User: The target is a DUF4375 domain-containing protein from Cystobacterineae, possibly just one domain of it: MAPEHLPIHIRNALKENRDVLPRALAGQLSFRGMLAFCGNFRIAGIATLFLTGLPEGFHRHLHCSGRAFLYYLQQAPEDALRTSQALPFFDALGAGDFDGAAGIARRSRRTWAQDVEYEEDFLFVEFLMQHFFLDASPAQGEALLERYEKALQGAEDIRLELCRALLRSHEESFNESLERFLAERRDRMEELSEGRTVADELLATEWSFSVEGLALVRLAERKSIPTEVEYLHVPSIARQRPPGPLPEDAWTRPLED

The starting design is a 63-residue minibinder: MRARELIRMFEIFYVEKFKSVEDLVNFLKEQGYSKDDFDENDIEILADFQGFSEEELSEFLSR

Structure prediction before any mutation:
């Protein structure tokens, strides 16, 4: 990985978003287009962290991702929504923007979009939204995880064990499941890179950083579950709290970082 | 990697945006996937996420 390419990836991601911004503000992006817009903020955020070694720009870009998505959700038709496609929700959590994440949870689709997402992927994200932001009771949380297990039809999915550990506030199970989640993610990323499978900007960023992992750690901390100092692809520098609240509309201004 | 896991990687990470069905199928075949690796639901979900016709995707994948 060549660090001299990080400024290029930041510039490209932010320029693409500046070019698209008028359409984003006008409500003219598709759901897929909005996800790409938010994904550029994630790329710029991780690249900024790697380039500078400082968390502030990273958290700011992730905040922008989440807030842009929340803006989209306030105007999007329900049949365009896929709860499982939750990159910006995890970005909001990674930034420590729990108010933004709660807003996303409230505006997300509550039903499985049957022909356009896998039920287990919907249930993973829906469980997190319900348990942490929508006041689901323990019984309601358990019912979602029973449905999740049935949807797997006997397949293994470490995310189910993560959800169980979070529901039960169980330190040992959480850490074991998170470590396995991150290791399996690393293994899949390595498998993809054995050919021309990963774009250069992703190879420079998400290849060695898991925003989902960071988000899961922050959720565990919100429940006072003891966590480790470091996890694979979730460095301690990224876990620092951002200074004070960022403007909700920060995503609408040209970002020069 | 199982086909479902690859599709999930696209959806979660937005790893690759394809300009055409042919580009997507060439990528999948380069990675060693064939039509038999995808059930009907996999094709529907992949086509929806990429914005392609599922009939066209299924046809190209069968070549």
């Amino acid at each position: 990985m060549a660090p001299e390419h990080l400024p290029i990836h930041i510039r490209n991601a932010l320029k693409e978003n500046r070019d698209v911004l008028p359409r984003a503000l006008a409500g003219q992006l598709s759901f897929r287009g909005m996800l790409a817009f938010c994904g550029n903020f994630r790329i710029a955020g991780i690249a900024t962290l790697f380039l500078t070694g400082l968390p502030e720009g990273f958290h700011r870009h992730l905040h922008c991702s989440g807030r842009a998505f929340l803006y989209y959700l306030q105007q999007a038709p329900e049949d365009a929504l896929r709860t499982s496609q939750a990159l910006p929700f995890f970005d909001a959590l990674g930034a420590g923007d729990f108010d933004g994440a709660a807003g996303i949870a409230r505006r997300s689709r509550r039903t499985w979009a049957q022909d356009v997402e896998y039920e287990e992927d919907f249930l993973f994200v829906e469980f997190l939204m319900q348990h942490f932001f929508l006041d689901a009771s323990p019984a309601q949380g358990e019912a979602l995880l029973e449905r999740y297990e049935k949807a797997l039809q006997g397949a293994e999915d470490i995310r189910l064990e993560l959800c169980r550990a979070l529901l039960r506030s169980h330190e040992e199970s959480f850490n074991e499941s998170l470590e396995r989640f991150l290791a399996e993610r690393r293994d899949r990323m390595e498998e993809l890179s054995e050919g021309r499978t990963v774009a250069d900007e992703l190879l420079a960023t998400e290849w060695s950083f898991s925003v989902e992992g960071l988000a899961l750690v922050r959720l565990a901390e919100r429940k006072s579950i003891p966590t480790e100092v470091e996890y694979l692809h979730v460095p301690s520098i990224a876990r620092q709290r951002p200074p004070g609240p960022l403007p909700e509309d920060a995503w609408t201004r040209p970002l020069e970082d | 990697m199982r086909a479902r896991e690859l599709i999930r990687m696209f959806e979660i990470f937005y790893v690759e945006k394809f300009k055409s069905v042919e580009d997507l199928v060439n990528f999948l075949k380069e990675q060693g996937y064939s039509k038999d690796d995808f059930d009907e639901n996999d094709i529907e979900i992949l086509a929806d996420f990429q914005g392609f016709s599922e009939e066209e995707l299924s046809e190209f994948l069968s070549r």

Where does it sit?

Model: Its first helix lies against the target's Tyr118, Glu120, Asp121 and the stretch from Arg188 to Leu192. Its third helix meets the target loop from Asp115 to Tyr118. All structures and effects on binding here are model predictions, with no laboratory measurement behind them.

User: Each step mutates the binder's running best. What comes of lysine 17 to isoleucine with glutamate 44 to lysine?

Model: The pair is predicted to improve binding and becomes the running best. In the third helix, Glu44 sits near the target's Asp115, like charge against like, whereas Lys44 rests against it with the opposite charge. In a loop, Ile17 lies against target Arg32, which Lys17 only grazes. Both mutations plausibly relieve repulsion, though their shares can't be separated.

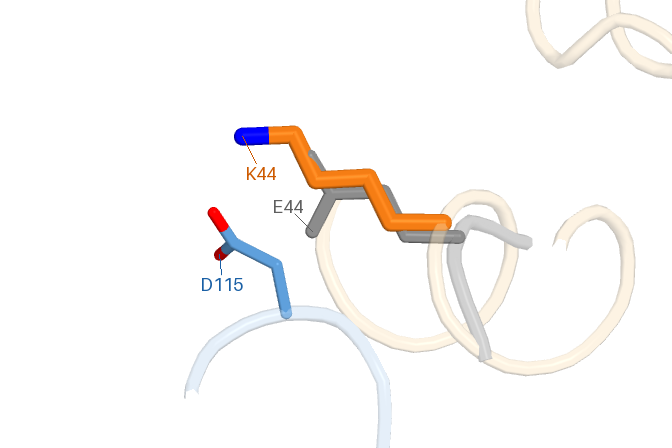
Glutamate 44 to lysine beside target Asp115, with the old side chain gray, the new one orange and target residues blue. These views use one predicted model apiece and draw its polar contacts as dashes; the text follows the consensus of the predictions, so the two can differ.

User: What about tyrosine 14 to valine, glutamate 16 to histidine and phenylalanine 49 to glutamine?

Model: This scores about level with the running best, which stays. The small Val14 gives up the loop tyrosine's contacts with target Met189, Leu192 and Leu202, and Gln49 loses the phenylalanine's contact with target Gln85 and backbone hydrogen bond to target Arg32. Position 16 touches only lightly either way. New contacts, binder Glu11 with target Gln85 and binder Val15 with target Ala36, may compensate.

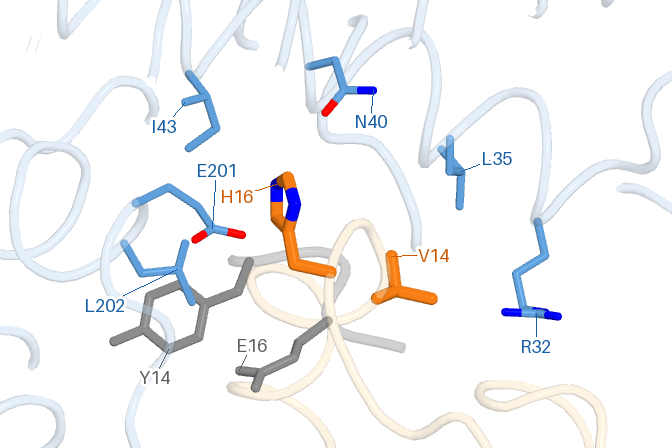
Tyrosine 14 to valine and glutamate 16 to histidine, with the old binder overlaid on the new pose, near target Arg32, Asn40, Glu201 and Leu202.

User: And glutamine 31 to arginine with glutamine 50 to serine?

Model: That is expected to be a weaker binder, so neither is kept. Both glutamines only skim the target, while Arg31, in the second helix, hydrogen-bonds to the backbone of target Glu194 and Ser50 makes a backbone hydrogen bond with target Arg32. But the binder shifts and its Met1 loses hold of target Glu191, which may outweigh the new bonds.

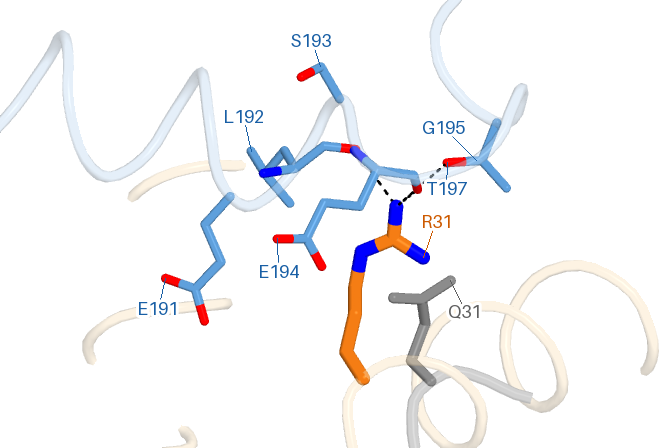
Glutamine 31 to arginine near target Glu191, Glu194 and Gly195.

User: How do phenylalanine 13 to tyrosine and tyrosine 14 to phenylalanine fare?

Model: They score above the running best, and both are carried forward. At the end of the first helix, Phe13 hardly reaches the target, but Tyr13 makes a backbone hydrogen bond with target Arg42 and lies against target Phe181 and Glu212. Phe14 keeps the contacts with target Met189, Leu192 and Leu202 and adds Glu206 and Trp207. Shedding a hydroxyl may suit that largely nonpolar patch, although either mutation could account for the gain.

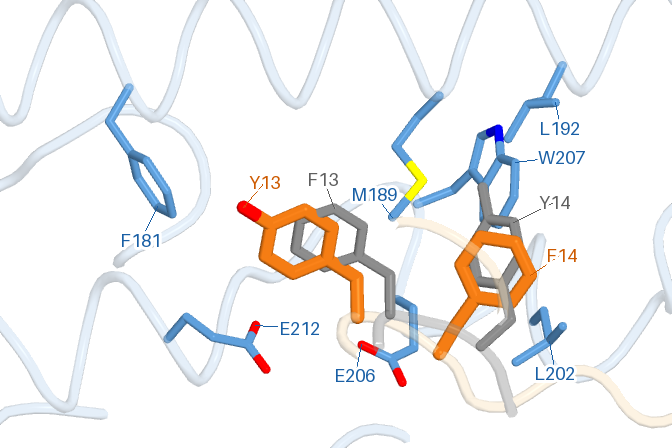
Phenylalanine 13 to tyrosine and tyrosine 14 to phenylalanine among target Phe181, Met189, Leu202, Trp207 and Glu212.

User: What happens with methionine 1 to leucine, isoleucine 12 to lysine and tyrosine 13 to tryptophan?

Model: They are predicted to impair binding severely and are discarded. Leu1 loses methionine's contact with target Arg188 and backbone bond to target Glu191. Lys12 trades contact with target Ser84 and Asp121 for a salt bridge to target Glu206, but comes near the target's positive Arg42 and Arg185. Trp13 leaves the tyrosine's partners for target Leu202. The binder moves, perhaps because of both the added charge and the bulk.

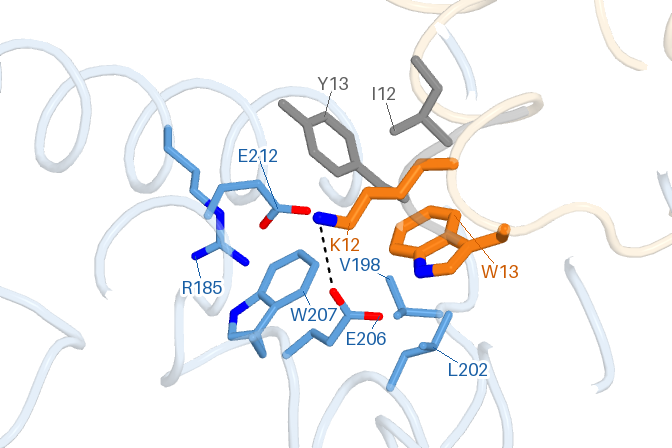
Isoleucine 12 to lysine and tyrosine 13 to tryptophan, with the old binder overlaid on the new pose, near target Arg185, Leu202 and Glu206.

User: And arginine 4 to tryptophan, asparagine 41 to tyrosine and isoleucine 45 to leucine?

Model: This scores far below the running best and is dropped. The model cannot place it reliably, so only the old contacts offer clues. Arg4 lies on target Tyr118 and forms a salt bridge with target Glu120, which tryptophan cannot do. Ile45, in the third helix, fits against target Val116, Glu117 and Tyr118, where leucine's different branching might matter. Asn41 is peripheral.

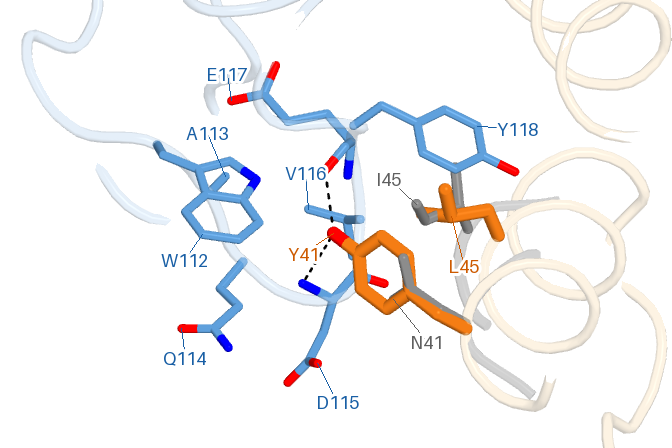
Asparagine 41 to tyrosine and isoleucine 45 to leucine by the target stretch from Trp112 to Tyr118.

User: What does isoleucine 12 to glutamine do together with isoleucine 45 to lysine?

Model: A much weaker binder is expected, and the running best stands. Gln12 leaves target Ser84 and Asp121 and makes only glancing contacts. Lys45 still meets target Tyr118 and hydrogen-bonds to the backbone of Val116, but covers less of that loop. The binder repositions, pulling its Tyr13 off target Arg42 and Phe181. Polar side chains seem poor substitutes for at least one of these isoleucines.

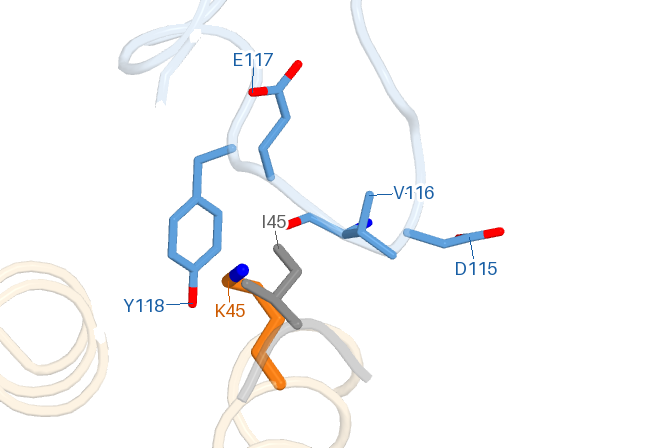
Isoleucine 45 to lysine against target Val116, Glu117 and Tyr118.

User: How about arginine 8 to threonine with glutamine 31 to arginine?

Model: The combination scores below the running best and is set aside. From the first helix, Arg8 forms salt bridges with target Glu120 and Asp121, despite lying against target Arg159. The short, neutral Thr8 reaches only Asp121, with a hydrogen bond. Arg31 keeps the contacts that Gln31 now makes with target Leu192 and adds a hydrogen bond to target Thr197, so the lost salt bridges look the likelier cause.

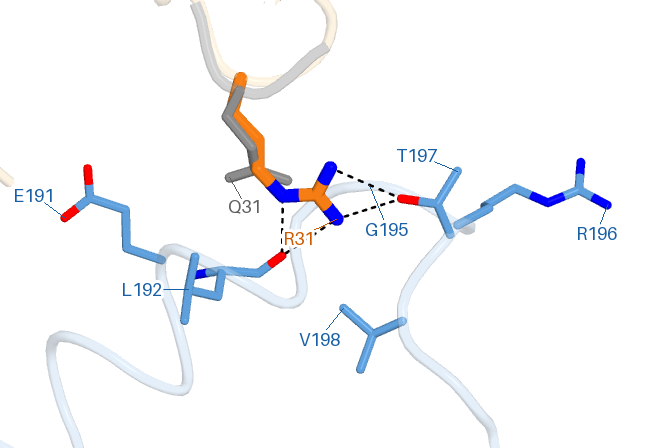
Glutamine 31 to arginine near target Leu192 and Thr197.

User: What of glutamate 30 to glutamine, lysine 44 to arginine and isoleucine 45 to tryptophan?

Model: Predicted binding is greatly impaired, and none is kept. No dependable placement emerges. Glu30 only brushes target Arg196 and Thr197, and Arg44 preserves the charge that faces target Asp115. Suspicion therefore falls on tryptophan, which may be too large for isoleucine's place against the target loop.

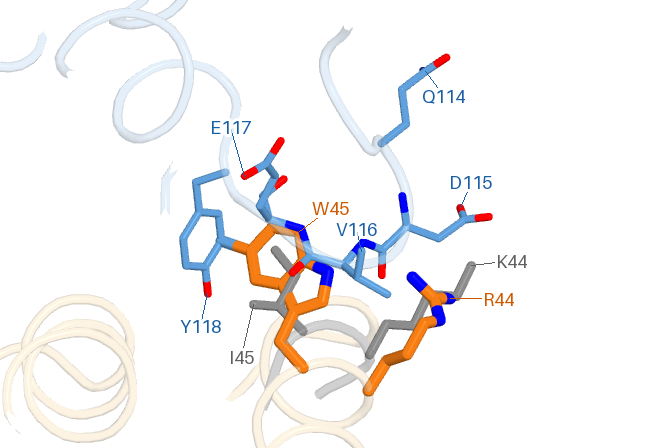
Lysine 44 to arginine and isoleucine 45 to tryptophan by target Asp115, Val116 and Tyr118.

User: Suppose arginine 8 to threonine comes with aspartate 42 to asparagine?

Model: It is expected to be a weaker binder than the running best, which remains. In the third helix, Asn42 keeps the aspartate's hydrogen bond to target Tyr118. Thr8 hydrogen-bonds to target Asp121 but forfeits the salt bridges, and although binder Arg4 picks up one with Asp121, it also nears target Arg159. Both designs with Thr8 fall short, suggesting that this acidic patch prefers arginine's reach and charge.

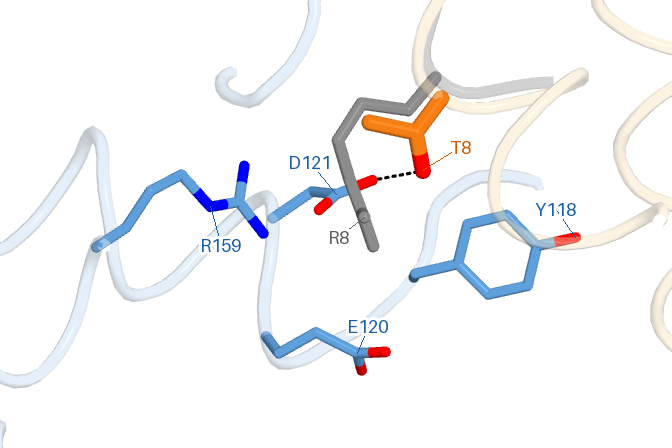
Arginine 8 to threonine near target Glu120, Asp121 and Arg159.

User: And isoleucine 7 to leucine with lysine 44 to glutamine?

Model: These score far below the running best and are not retained. Leu7, in the first helix, lies on target Tyr118 as isoleucine does, while the neutral Gln44 nearly lets go of target Asp115. The binder shifts, and its Met1 comes away from target Arg188 and Glu191. Lost charge attraction may contribute, but the local contacts don't explain so large a drop.

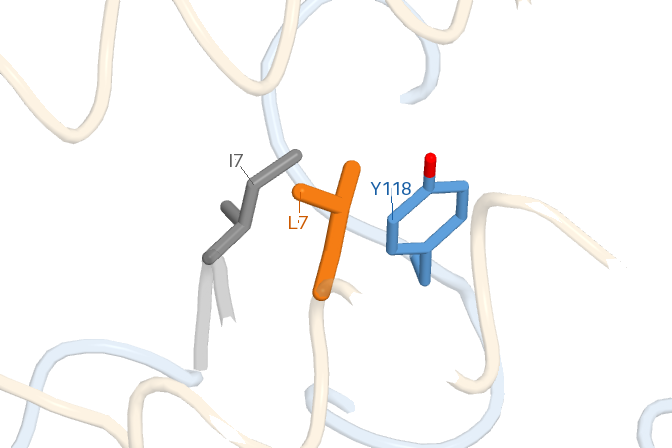
Isoleucine 7 to leucine beside target Tyr118.

User: What follows from glutamate 5 to arginine, valine 15 to lysine and glutamate 59 to aspartate?

Model: The set is predicted to impair binding sharply, leaving the running best as it is. Arg5 replaces a salt bridge to target Arg188 with a like charge that scarcely makes contact. Lys15 leaves valine's partner, target Leu35, for polar bonds with target Asn40 and Glu201. Position 59, in the fourth helix, has no lasting contact either way. The pose changes and binder Met1 loses Arg188 and Glu191, plausibly in part through the charge reversal nearby.

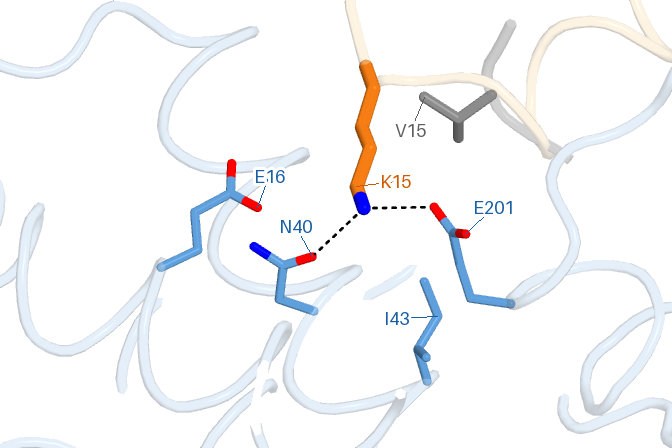
Valine 15 to lysine, with the old binder overlaid on the new pose, near target Asn40, Ile43 and Glu201.

User: How does arginine 8 to leucine go with isoleucine 45 to glutamine?

Model: This is expected to be a far weaker binder and is dropped. Its position on the target is too uncertain to read new contacts. Leucine cannot replace the salt bridges to target Glu120 and Asp121, and glutamine puts a polar group where isoleucine rests on target Val116 and Tyr118. Either could be costly.

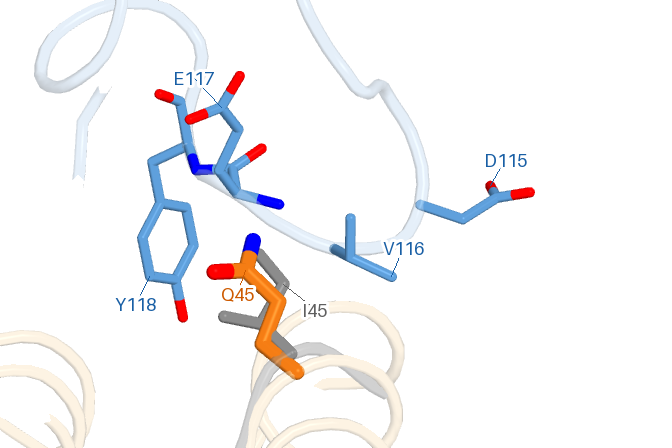
Isoleucine 45 to glutamine by the target loop from Asp115 to Tyr118.

User: What about glutamate 5 to aspartate, glutamate 11 to glutamine and glutamine 31 to methionine?

Model: Together they are predicted to improve binding, giving a new running best. Asp5 keeps the salt bridge to target Arg188. Gln11, in the first helix, exchanges a hydrogen bond with target Gln85 for one with the backbone of target Val116, and losing its charge may help near target Asp121. Met31 rests on target Glu191 instead of bonding to Leu192. Binder Tyr13 moves from target Arg42 to a hydrogen bond with Arg185 and contact with Met189 and Glu206, while binder Ile12 loses its partners. No single mutation can be credited.

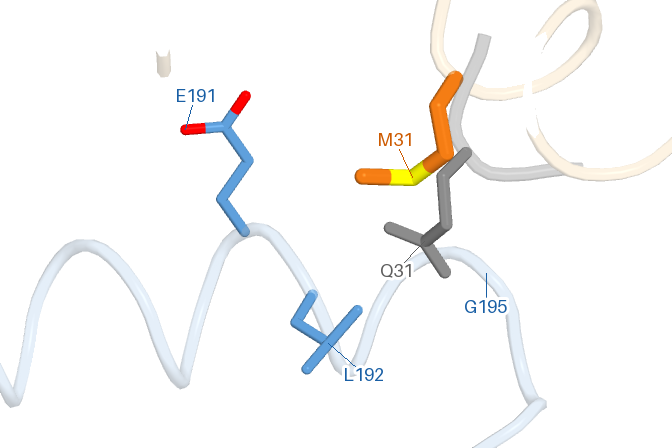
Glutamine 31 to methionine near target Glu191, Leu192 and Gly195.

User: And leucine 6 to arginine with isoleucine 45 to asparagine?

Model: The result scores far below the running best and is discarded, with no trustworthy pose. Leu6, in the first helix, only grazes target Leu192, but Ile45 spans target Asp115 to Tyr118. The small, polar asparagine probably covers that loop poorly, though Arg6 could also disturb the binder.

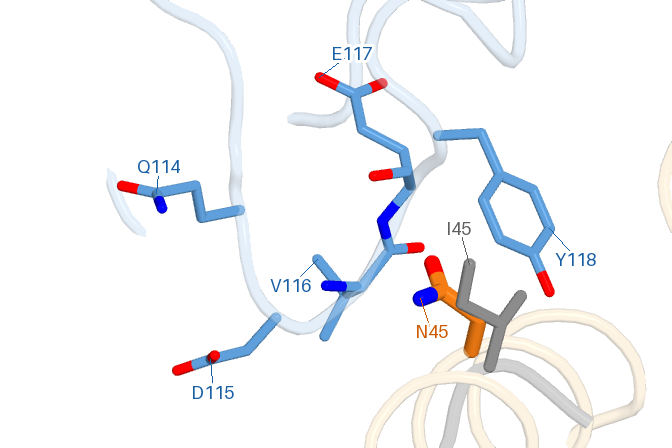
Leucine 6 to arginine is paired with isoleucine 45 to asparagine, the mutation shown here by target Asp115 to Tyr118.

User: What comes of tyrosine 13 to lysine and phenylalanine 27 to tyrosine?

Model: They are predicted to impair binding, so neither is kept. Lys13 forms a salt bridge with target Glu206 but gives up target Arg185 and Met189. In the second helix, Tyr27 hydrogen-bonds to target Thr197 but loses phenylalanine's contact with target Leu192 and Gly195. Binder Asp5 also loses its salt bridge. The new polar bonds apparently don't repay these losses.

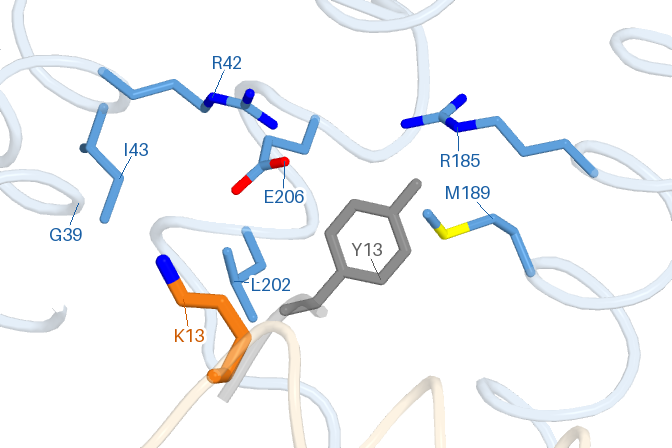
Tyrosine 13 to lysine among target Arg185, Met189 and Glu206.

User: Which design is best overall?

Model: The one from step 14, which scores far above the start and has a confidently predicted interface: MRARDLIRMFQIYFVEIFKSVEDLVNFLKEMGYSKDDFDENDIKILADFQGFSEEELSEFLSR

It carries Asp5, Gln11, Tyr13, Phe14, Ile17, Met31 and Lys44.

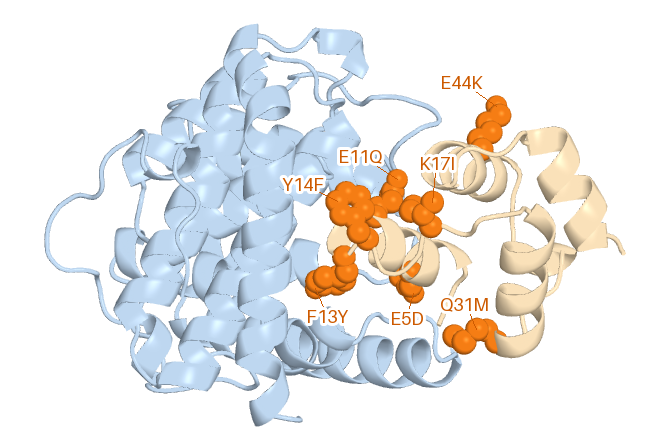
The whole final complex, with the target pale blue, the binder pale orange and side chains that differ from the start as orange spheres.

User: So what does this target want from a binder?

Model: The predictions favor matched charges around close nonpolar contacts, though every step combines mutations, so individual roles are inferred. They favor binder Arg4 and Arg8 facing target Glu120 and Asp121, an acid at 5 facing target Arg188, and lysine at 44 facing target Asp115.

At binder position 45 they favor isoleucine, since every design replacing it scores far lower. It shares target Tyr118 with binder Ile7 and Asp42. Binder Met1, Met9 and Phe27 cover the region around target Leu192. Tyrosine suits 13, near target Arg185 and Met189, and phenylalanine suits 14, which ends up against target Arg32, Leu35 and Ala36, although a design with valine there holds level.

The predictions disfavor removing the charge at binder position 8, reversing it at 5, placing arginine at 31, putting polar residues at 12, and trading broad nonpolar contact for an isolated hydrogen bond or salt bridge.